# Side-chain swaps in an antibody Fv against an SRPBCC domain-containing protein

The target is an SRPBCC domain-containing protein from a Chloroflexota bacterium.

Target sequence: MTTRTDGTPIRHVVRVEAPIDIVRTYFTDPKRIVEWWPTRATVDLRVGGELKFEFDQPDGRTDSARGTFVELARDRIVLTWGFDRDAALPPGSSRVEITLEADGRATVVRLEHRGLPETHRRSHDDGWAYFLSRLTSVARSNA

Starting Fv, numbered sequentially along each chain: VH: EVQLVESGGGLVQPKGSLKLSCAASGFTFKDHTMNWVRQAPGKGLEWVARIRLKSSGGVTYYADSVKDRFTISRDDSQSMLYLQMNNLKTEDTAMYYCVRSSFAYWGQGTSVTVSS VL: DIQMTQSPASLSASVGETVTITCRASGNIFKRLAWFQQKQGKSPQLLVYNANKLVDGVPSRFSGSGSGTQYSLKINSLQPEDFGSYYCQHYFLDPTTFGGGTKLEIK

Modelled complex:
């Protein structure tokens, strides 16, 4: 029996003043990923490859997220997502879909996060707004 | 237990140089962004410099007030943070703190006095 | 760069009073705001992070609030040990910056 959690996905759209190939590295290269997203990142960049992100918190805790790449194209990256110590959102339980579209010298980034339990929607919506705002600032500075 | 111990402060003349050190222990030093923050006597806190992980390119950032005069560096094998201070000015007189990002962990500071 | 404007610069209050210190950021900092207490001769200590998260061991009479560009630290029922200086800090983007500080004197 299949149980569906068909809550409305979280959606964000940002415009990044950098070429698509540069913006893509902020989702695939650990050195770029850590400029806007986790504190530390490891990435096995292939379909089926694992990623592990660590988020240091001001109180000294570290939250560990893990995922697996489902799709790796020039203009689309899909990964599974969850946290090691979160029973409601374990690794593999949700899905992050990133679509990149060139717009002149800039890139439109469309992000959807699917499969989030209701208790996590607000915090992840706020979190994506925060992180994507960092991405737009950091990628412009390096473009 | 996280500990940060600064050293190398002292009295120095204007246009002189001084190198501060911070010995870190109780955590995996190479995995953390490190900062220097200073406080002039009777004044507020001023962030001075930041250095990211070597594994993330080791990028450095400086406050405008110290740019081109100060150099932050790290030695991950010895768990040491440094601040090379050149062309010192009297306004650089302060207590200098070694701070780990996310700013929960501060050393006790080392005092620098720049006076003729 | 994001600037932090902290007010008031100084404050006198009696034991038992409730006080509020405010910080305004020049742009959205997405609740990436910390509050520090610094007693004379000591290094700063973190009280609150992420705008409203109290560090373990900090008395519950301290509380933080705010979002966007406007943030506050509230201290209920002031105690003699609460005097000292208070600073806000954002850590949304580099460079991180501190507010100008608030010196709290207890009568």

All structures and binding changes here are computational predictions, not measurements.

## Heavy-chain alanine 104 to phenylalanine, light-chain asparagine 50 to tyrosine

In the presence of these swaps, predicted binding is weaker than for the starting design, which remains the running best. Heavy-chain Ala104 in CDR-H3 only grazes target Pro58, whereas Phe104 rests against target Asp59. Light-chain Asn50 in CDR-L2 brushes target Gln57 and Pro58, but Tyr50 makes no lasting contact. Light-chain Leu46 also loses Pro58, suggesting that the added bulk unsettles the fit around this target loop.

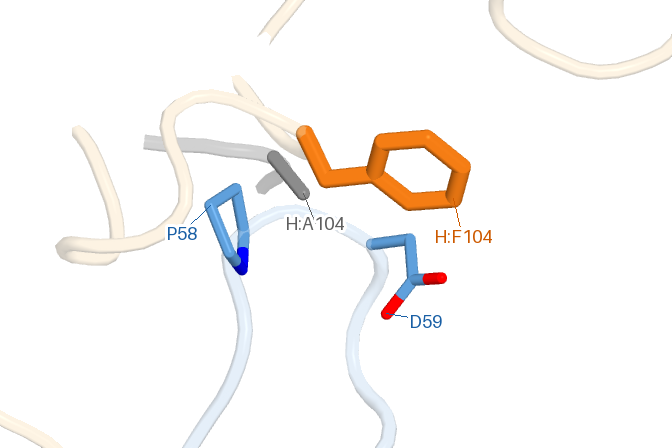
Heavy-chain alanine 104 to phenylalanine beside target Pro58 and Asp59, with the old side chain gray, the new one orange and target residues blue. In every panel, a dashed line is a polar contact in that particular model; the description keeps to bonds found in a majority of the models.

## Light-chain arginine 32 to tyrosine and tyrosine 49 to valine

For this mutant, predicted binding deteriorates sharply, and both swaps are dropped. Light-chain Arg32 in CDR-L1 lies against target Tyr130, while framework Tyr49 covers target Pro58 and Asp59 and hydrogen-bonds to the latter. Valine has neither that reach nor a hydroxyl. The mutant cannot be placed reliably on the target, however, so its contacts are unknown and either swap could be responsible.

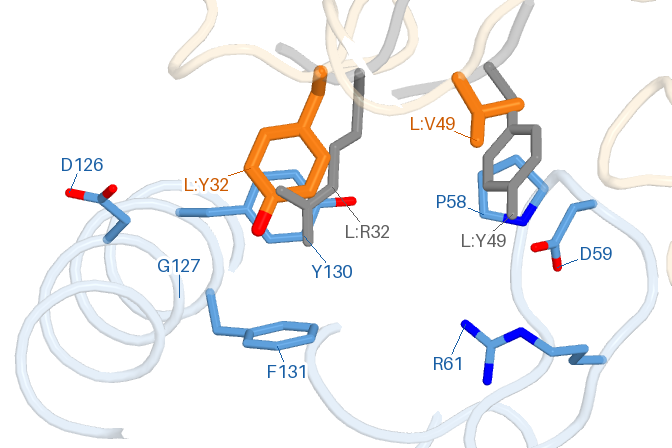
Light-chain tyrosine 49 to valine and arginine 32 to tyrosine, with target residues including Pro58, Asp59 and Tyr130.

## Heavy-chain arginine 52 to asparagine, light-chain leucine 93 to glutamate

Introduce this pair and the result is a steep decline in modelled binding, so neither is kept. Heavy-chain Arg52 in CDR-H2 reaches target Glu35, and light-chain Leu93 in CDR-L3 sits against target Arg134 and Ser137. Neither replacement holds a contact, and light-chain Phe92 stops packing against Arg134. Asparagine is probably too short, and glutamate finds no salt bridge despite the nearby arginine. New contacts from heavy-chain Ala104 and Tyr105 to target Asp59 and Gly60 do not compensate.

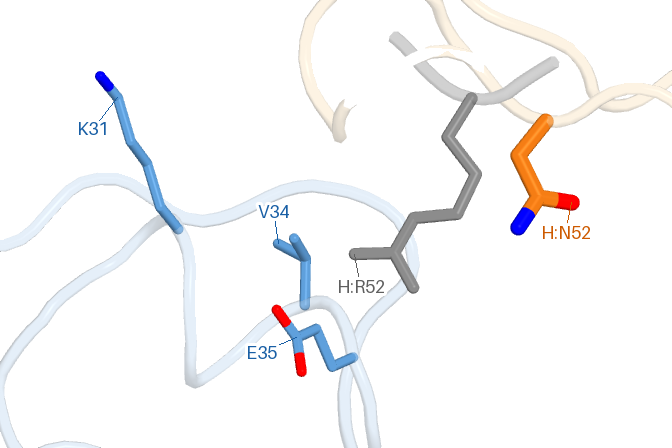
Heavy-chain arginine 52 to asparagine near target Lys31, Val34 and Glu35.

## Heavy-chain aspartate 31 to arginine

With this swap in place, the binder is predicted to outbind the running best, and it takes over that role. In CDR-H1, both residues lie against target Arg40 and hydrogen-bond to it through their backbone. Arginine adds a salt bridge to Glu54 on a target strand, which apparently outweighs bringing a second positive charge close to Arg40.

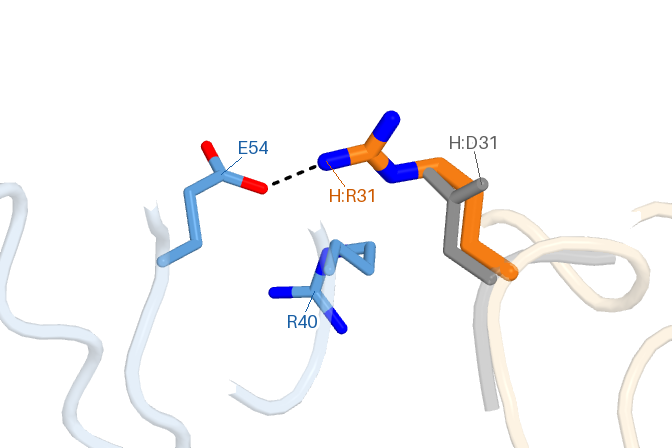
Heavy-chain aspartate 31 to arginine with target Arg40 and Glu54.

## Heavy-chain arginine 31 to aspartate and serine 101 to threonine

With these swaps present, computed binding appears diminished, and the running best stands. Restoring heavy-chain Asp31 preserves the contacts with target Arg40 but gives up the bridge to Glu54. Neither serine nor threonine at position 101 in CDR-H3 engages the target, so the missing bridge is the likelier cause.

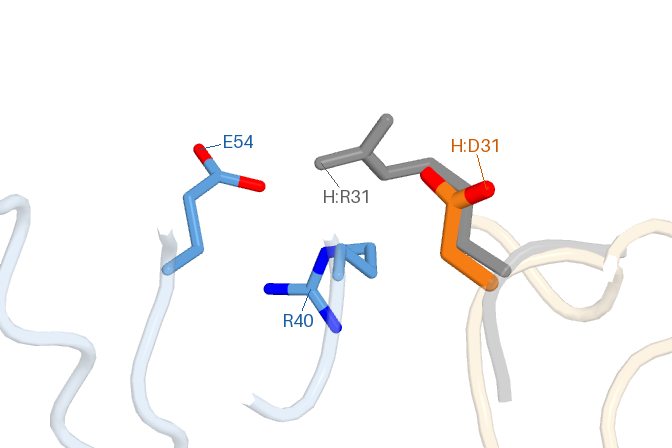
Heavy-chain arginine 31 to aspartate with target Arg40 and Glu54.

## Light-chain phenylalanine 30 to tyrosine

Relative to the running best, this mutant's predicted binding is essentially unchanged, and Phe30 stays. Either ring in CDR-L1 lies along a target helix at Ala129, Tyr130 and Ser133. Tyrosine adds a hydrogen bond to Ser133, which may only repay the cost of taking its hydroxyl out of water.

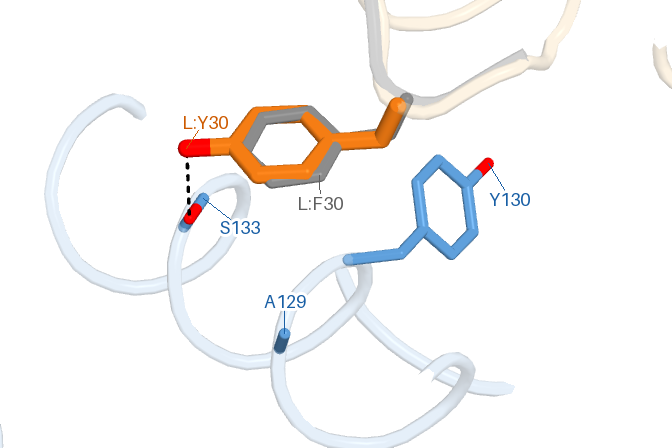
Light-chain phenylalanine 30 to tyrosine against target Ala129, Tyr130 and Ser133.

## Heavy-chain arginine 31 to lysine and arginine 52 to phenylalanine

Make these swaps and predicted binding declines, so both arginines stay. Heavy-chain Lys31 keeps the backbone hydrogen bond to target Arg40 but loses the packing and the Glu54 bridge, suggesting that positive charge alone is insufficient. In the running best, heavy-chain Arg52 touches target Glu35 and donates a hydrogen bond to the Val34 backbone. Phenylalanine has no side-chain donor and merely skims Val34. Either loss could matter.

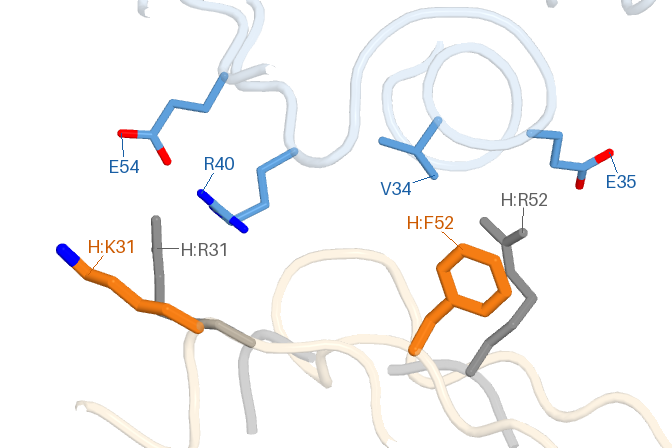
Heavy-chain arginine 31 to lysine and arginine 52 to phenylalanine, with target Val34, Glu35, Arg40 and Glu54.

## Heavy-chain serine 56 to threonine, light-chain phenylalanine 92 to tyrosine

With both swaps in place, the binder is expected to outperform the running best, and both carry forward. Heavy-chain Ser56 in CDR-H2 hardly reaches target Lys31 and Val34, while threonine, with its extra methyl, settles against Val34. Light-chain Tyr92 retains phenylalanine's packing on target Tyr130, Ser133 and Arg134 and its backbone hydrogen bond to Arg134, and adds a hydrogen bond to Ser133. A similar bond gains nothing at light-chain position 30, so this one cannot be assumed to explain the improvement.

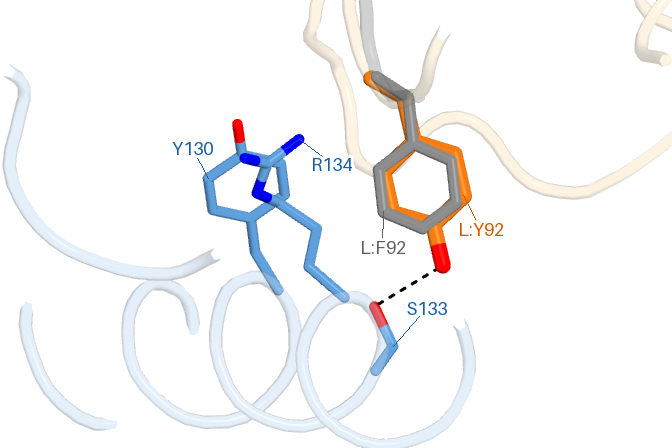
Light-chain phenylalanine 92 to tyrosine against target Tyr130, Ser133 and Arg134.

## Heavy-chain serine 101 to tyrosine, light-chain arginine 32 to lysine

In the presence of this pair, modelled binding appears enhanced, making the mutant the running best. Heavy-chain Tyr101 just reaches target Asp56, where serine has no stable contact. Light-chain Lys32 lies against target Tyr130 as arginine does, both offering a long, positively charged chain to the ring. Heavy-chain Tyr105 also gains contact with target Gly60. These small changes do not reveal which swap helps.

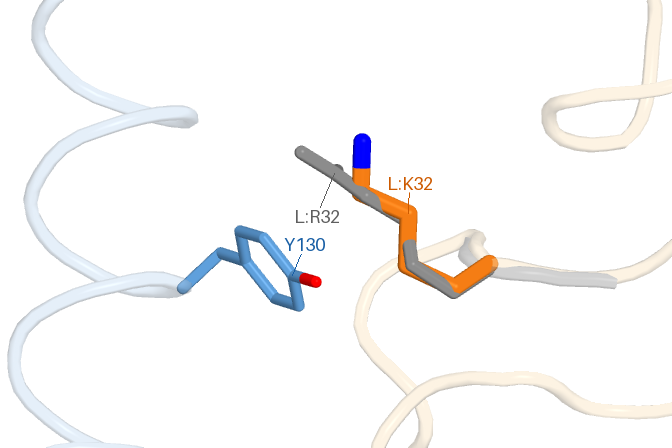
Light-chain arginine 32 to lysine beside target Tyr130.

## Heavy-chain serine 55 to alanine and tyrosine 105 to alanine

Against the running best, predicted binding deteriorates, and the mutant is set aside. Heavy-chain Ala55 loses serine's faint contact with target Lys31. Ala105 no longer reaches target Gly60, and neighboring Ala104 loses Asp59. Glycine leaves its backbone open to a flat ring, so removing that ring is plausibly the larger cost.

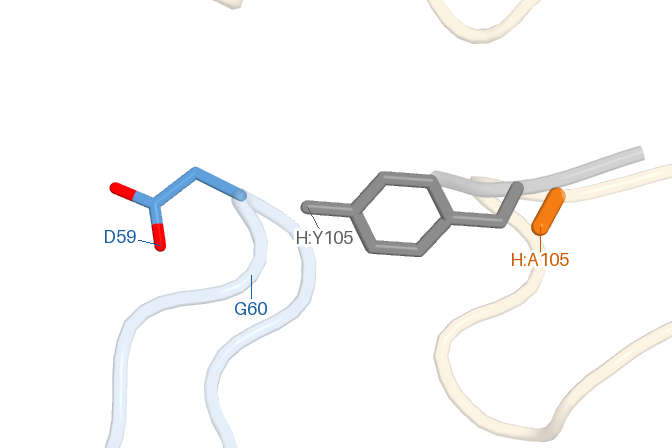
Heavy-chain tyrosine 105 to alanine near target Asp59 and Gly60.

## Heavy-chain arginine 52 to leucine, light-chain lysine 32 to arginine

Introduce these swaps and computed binding falls, leaving the running best as it is. Heavy-chain Leu52 cannot replace arginine's hydrogen bond to the target Val34 backbone, and heavy-chain Ser102 loses its bond to the Gln57 backbone. Light-chain Arg32 still contacts target Tyr130. This points toward position 52, though every replacement there so far comes with a second swap.

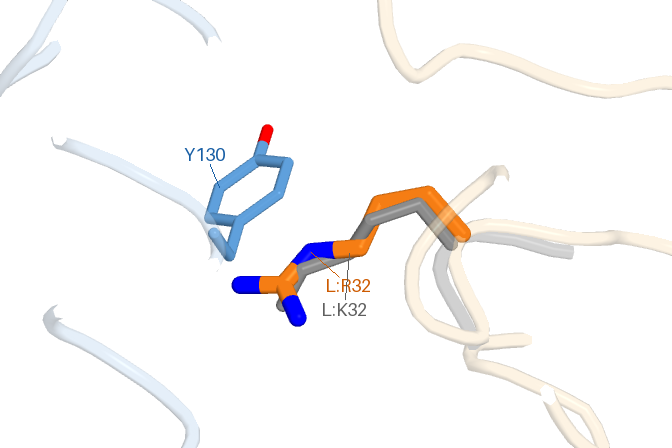
Light-chain lysine 32 to arginine beside target Tyr130.

## Heavy-chain tyrosine 105 to phenylalanine

With Phe105 in place, the binder is predicted to outbind the running best, and the swap is kept. The ring still covers target Gly60, and heavy-chain Ala104 gains a backbone-to-backbone hydrogen bond with target Pro58. Removing the hydroxyl may let CDR-H3 sit more snugly against the target loop.

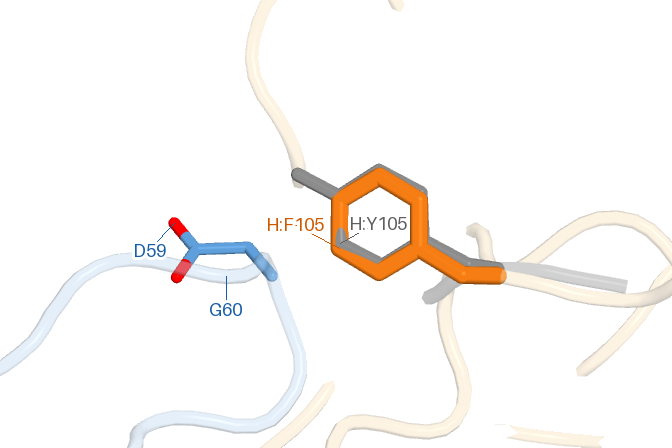
Heavy-chain tyrosine 105 to phenylalanine near target Asp59 and Gly60.

## Light-chain lysine 32 to isoleucine and tyrosine 49 to lysine

With these swaps present, predicted binding is greatly diminished, and both are discarded. In the running best, light-chain Lys32 contacts target Tyr130, while Tyr49 covers target Pro58 and Asp59 and hydrogen-bonds to Asp59 and Arg61. Isoleucine removes a charge and lysine removes a ring. As in the earlier mutant at these positions, no dependable bound arrangement emerges, so their effects cannot be separated.

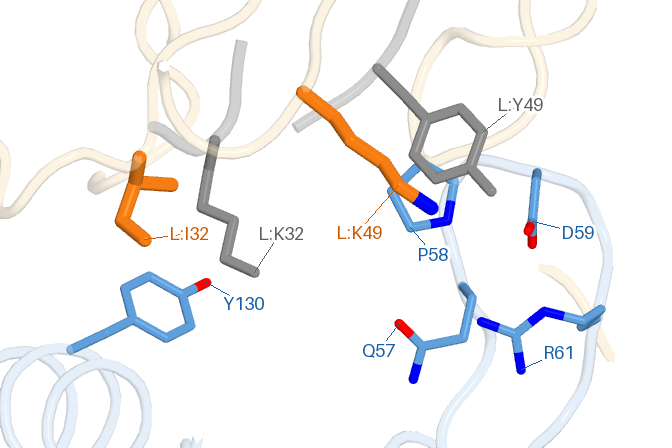
Light-chain tyrosine 49 to lysine and lysine 32 to isoleucine, with target residues including Pro58, Asp59, Arg61 and Tyr130.

## Heavy-chain arginine 31 to tyrosine, light-chain asparagine 50 to lysine

Relative to the running best, modelled binding deteriorates severely, and neither swap is adopted. Heavy-chain Tyr31 retains only the backbone bond to target Arg40, losing the packing and the Glu54 bridge. Light-chain Lys50 hydrogen-bonds to target Gln57, which asparagine only brushes, but heavy-chain Ala104 loses its bond with Pro58. The new bond seems a poor trade for these losses.

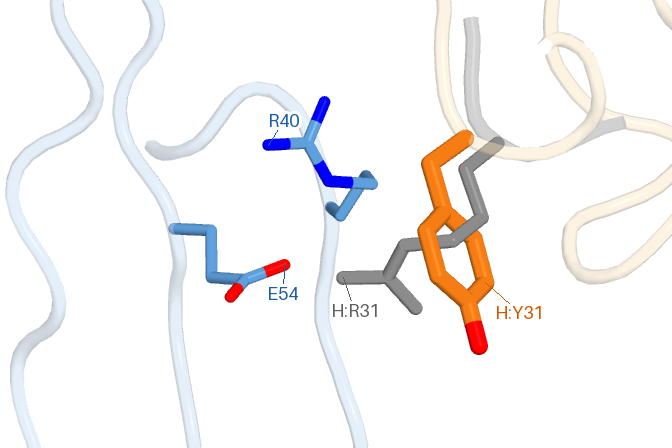
Heavy-chain arginine 31 to tyrosine with target Arg40 and Glu54.

## The final design and what the target wants

The best design overall carries heavy-chain Arg31, Thr56, Tyr101 and Phe105 with light-chain Lys32 and Tyr92. It is predicted to bind far better than the start, with a confidently modelled interface.

Final sequence: VH: EVQLVESGGGLVQPKGSLKLSCAASGFTFKRHTMNWVRQAPGKGLEWVARIRLKSTGGVTYYADSVKDRFTISRDDSQSMLYLQMNNLKTEDTAMYYCVRYSFAFWGQGTSVTVSS VL: DIQMTQSPASLSASVGETVTITCRASGNIFKKLAWFQQKQGKSPQLLVYNANKLVDGVPSRFSGSGSGTQYSLKINSLQPEDFGSYYCQHYYLDPTTFGGGTKLEIK

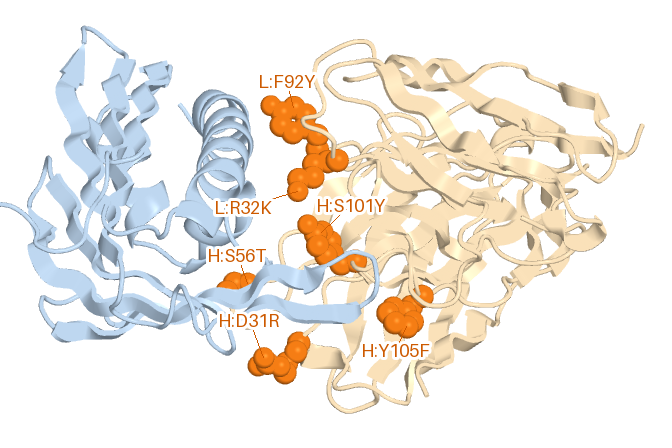
The final complex, with the target pale blue, the binder pale orange and side chains that differ from the start as orange spheres.

On the target's strands, the predictions favor heavy-chain Arg31, which bridges to Glu54 despite nearby Arg40. Heavy-chain Leu53 also rests on Arg40, and Tyr101 now lies against Thr39 and Asp56.

Around target Pro58, they favor close packing from light-chain Leu46, Tyr49 and Tyr91, with Tyr49 hydrogen-bonding to Asp59 and Arg61. Small heavy-chain Ser102 and Ala104 bond to the target backbone, and phenylalanine suits position 105 over Gly60 better than tyrosine.

Along the helix from target Ala129 to Ser137, they favor rings at light-chain positions 30 and 92, a long positive side chain at 32 and leucine at 93. At target Val34, they favor heavy-chain Arg52 as a hydrogen-bond donor and Thr56 for packing.

The predictions argue against replacing heavy-chain Arg31 or Arg52, adding bulk at heavy-chain 104 or light-chain 50, removing the ring at heavy-chain 105, putting glutamate at light-chain 93, or changing light-chain 32 and 49 together. Most of these cautions rest on paired swaps, so the share of each position remains uncertain.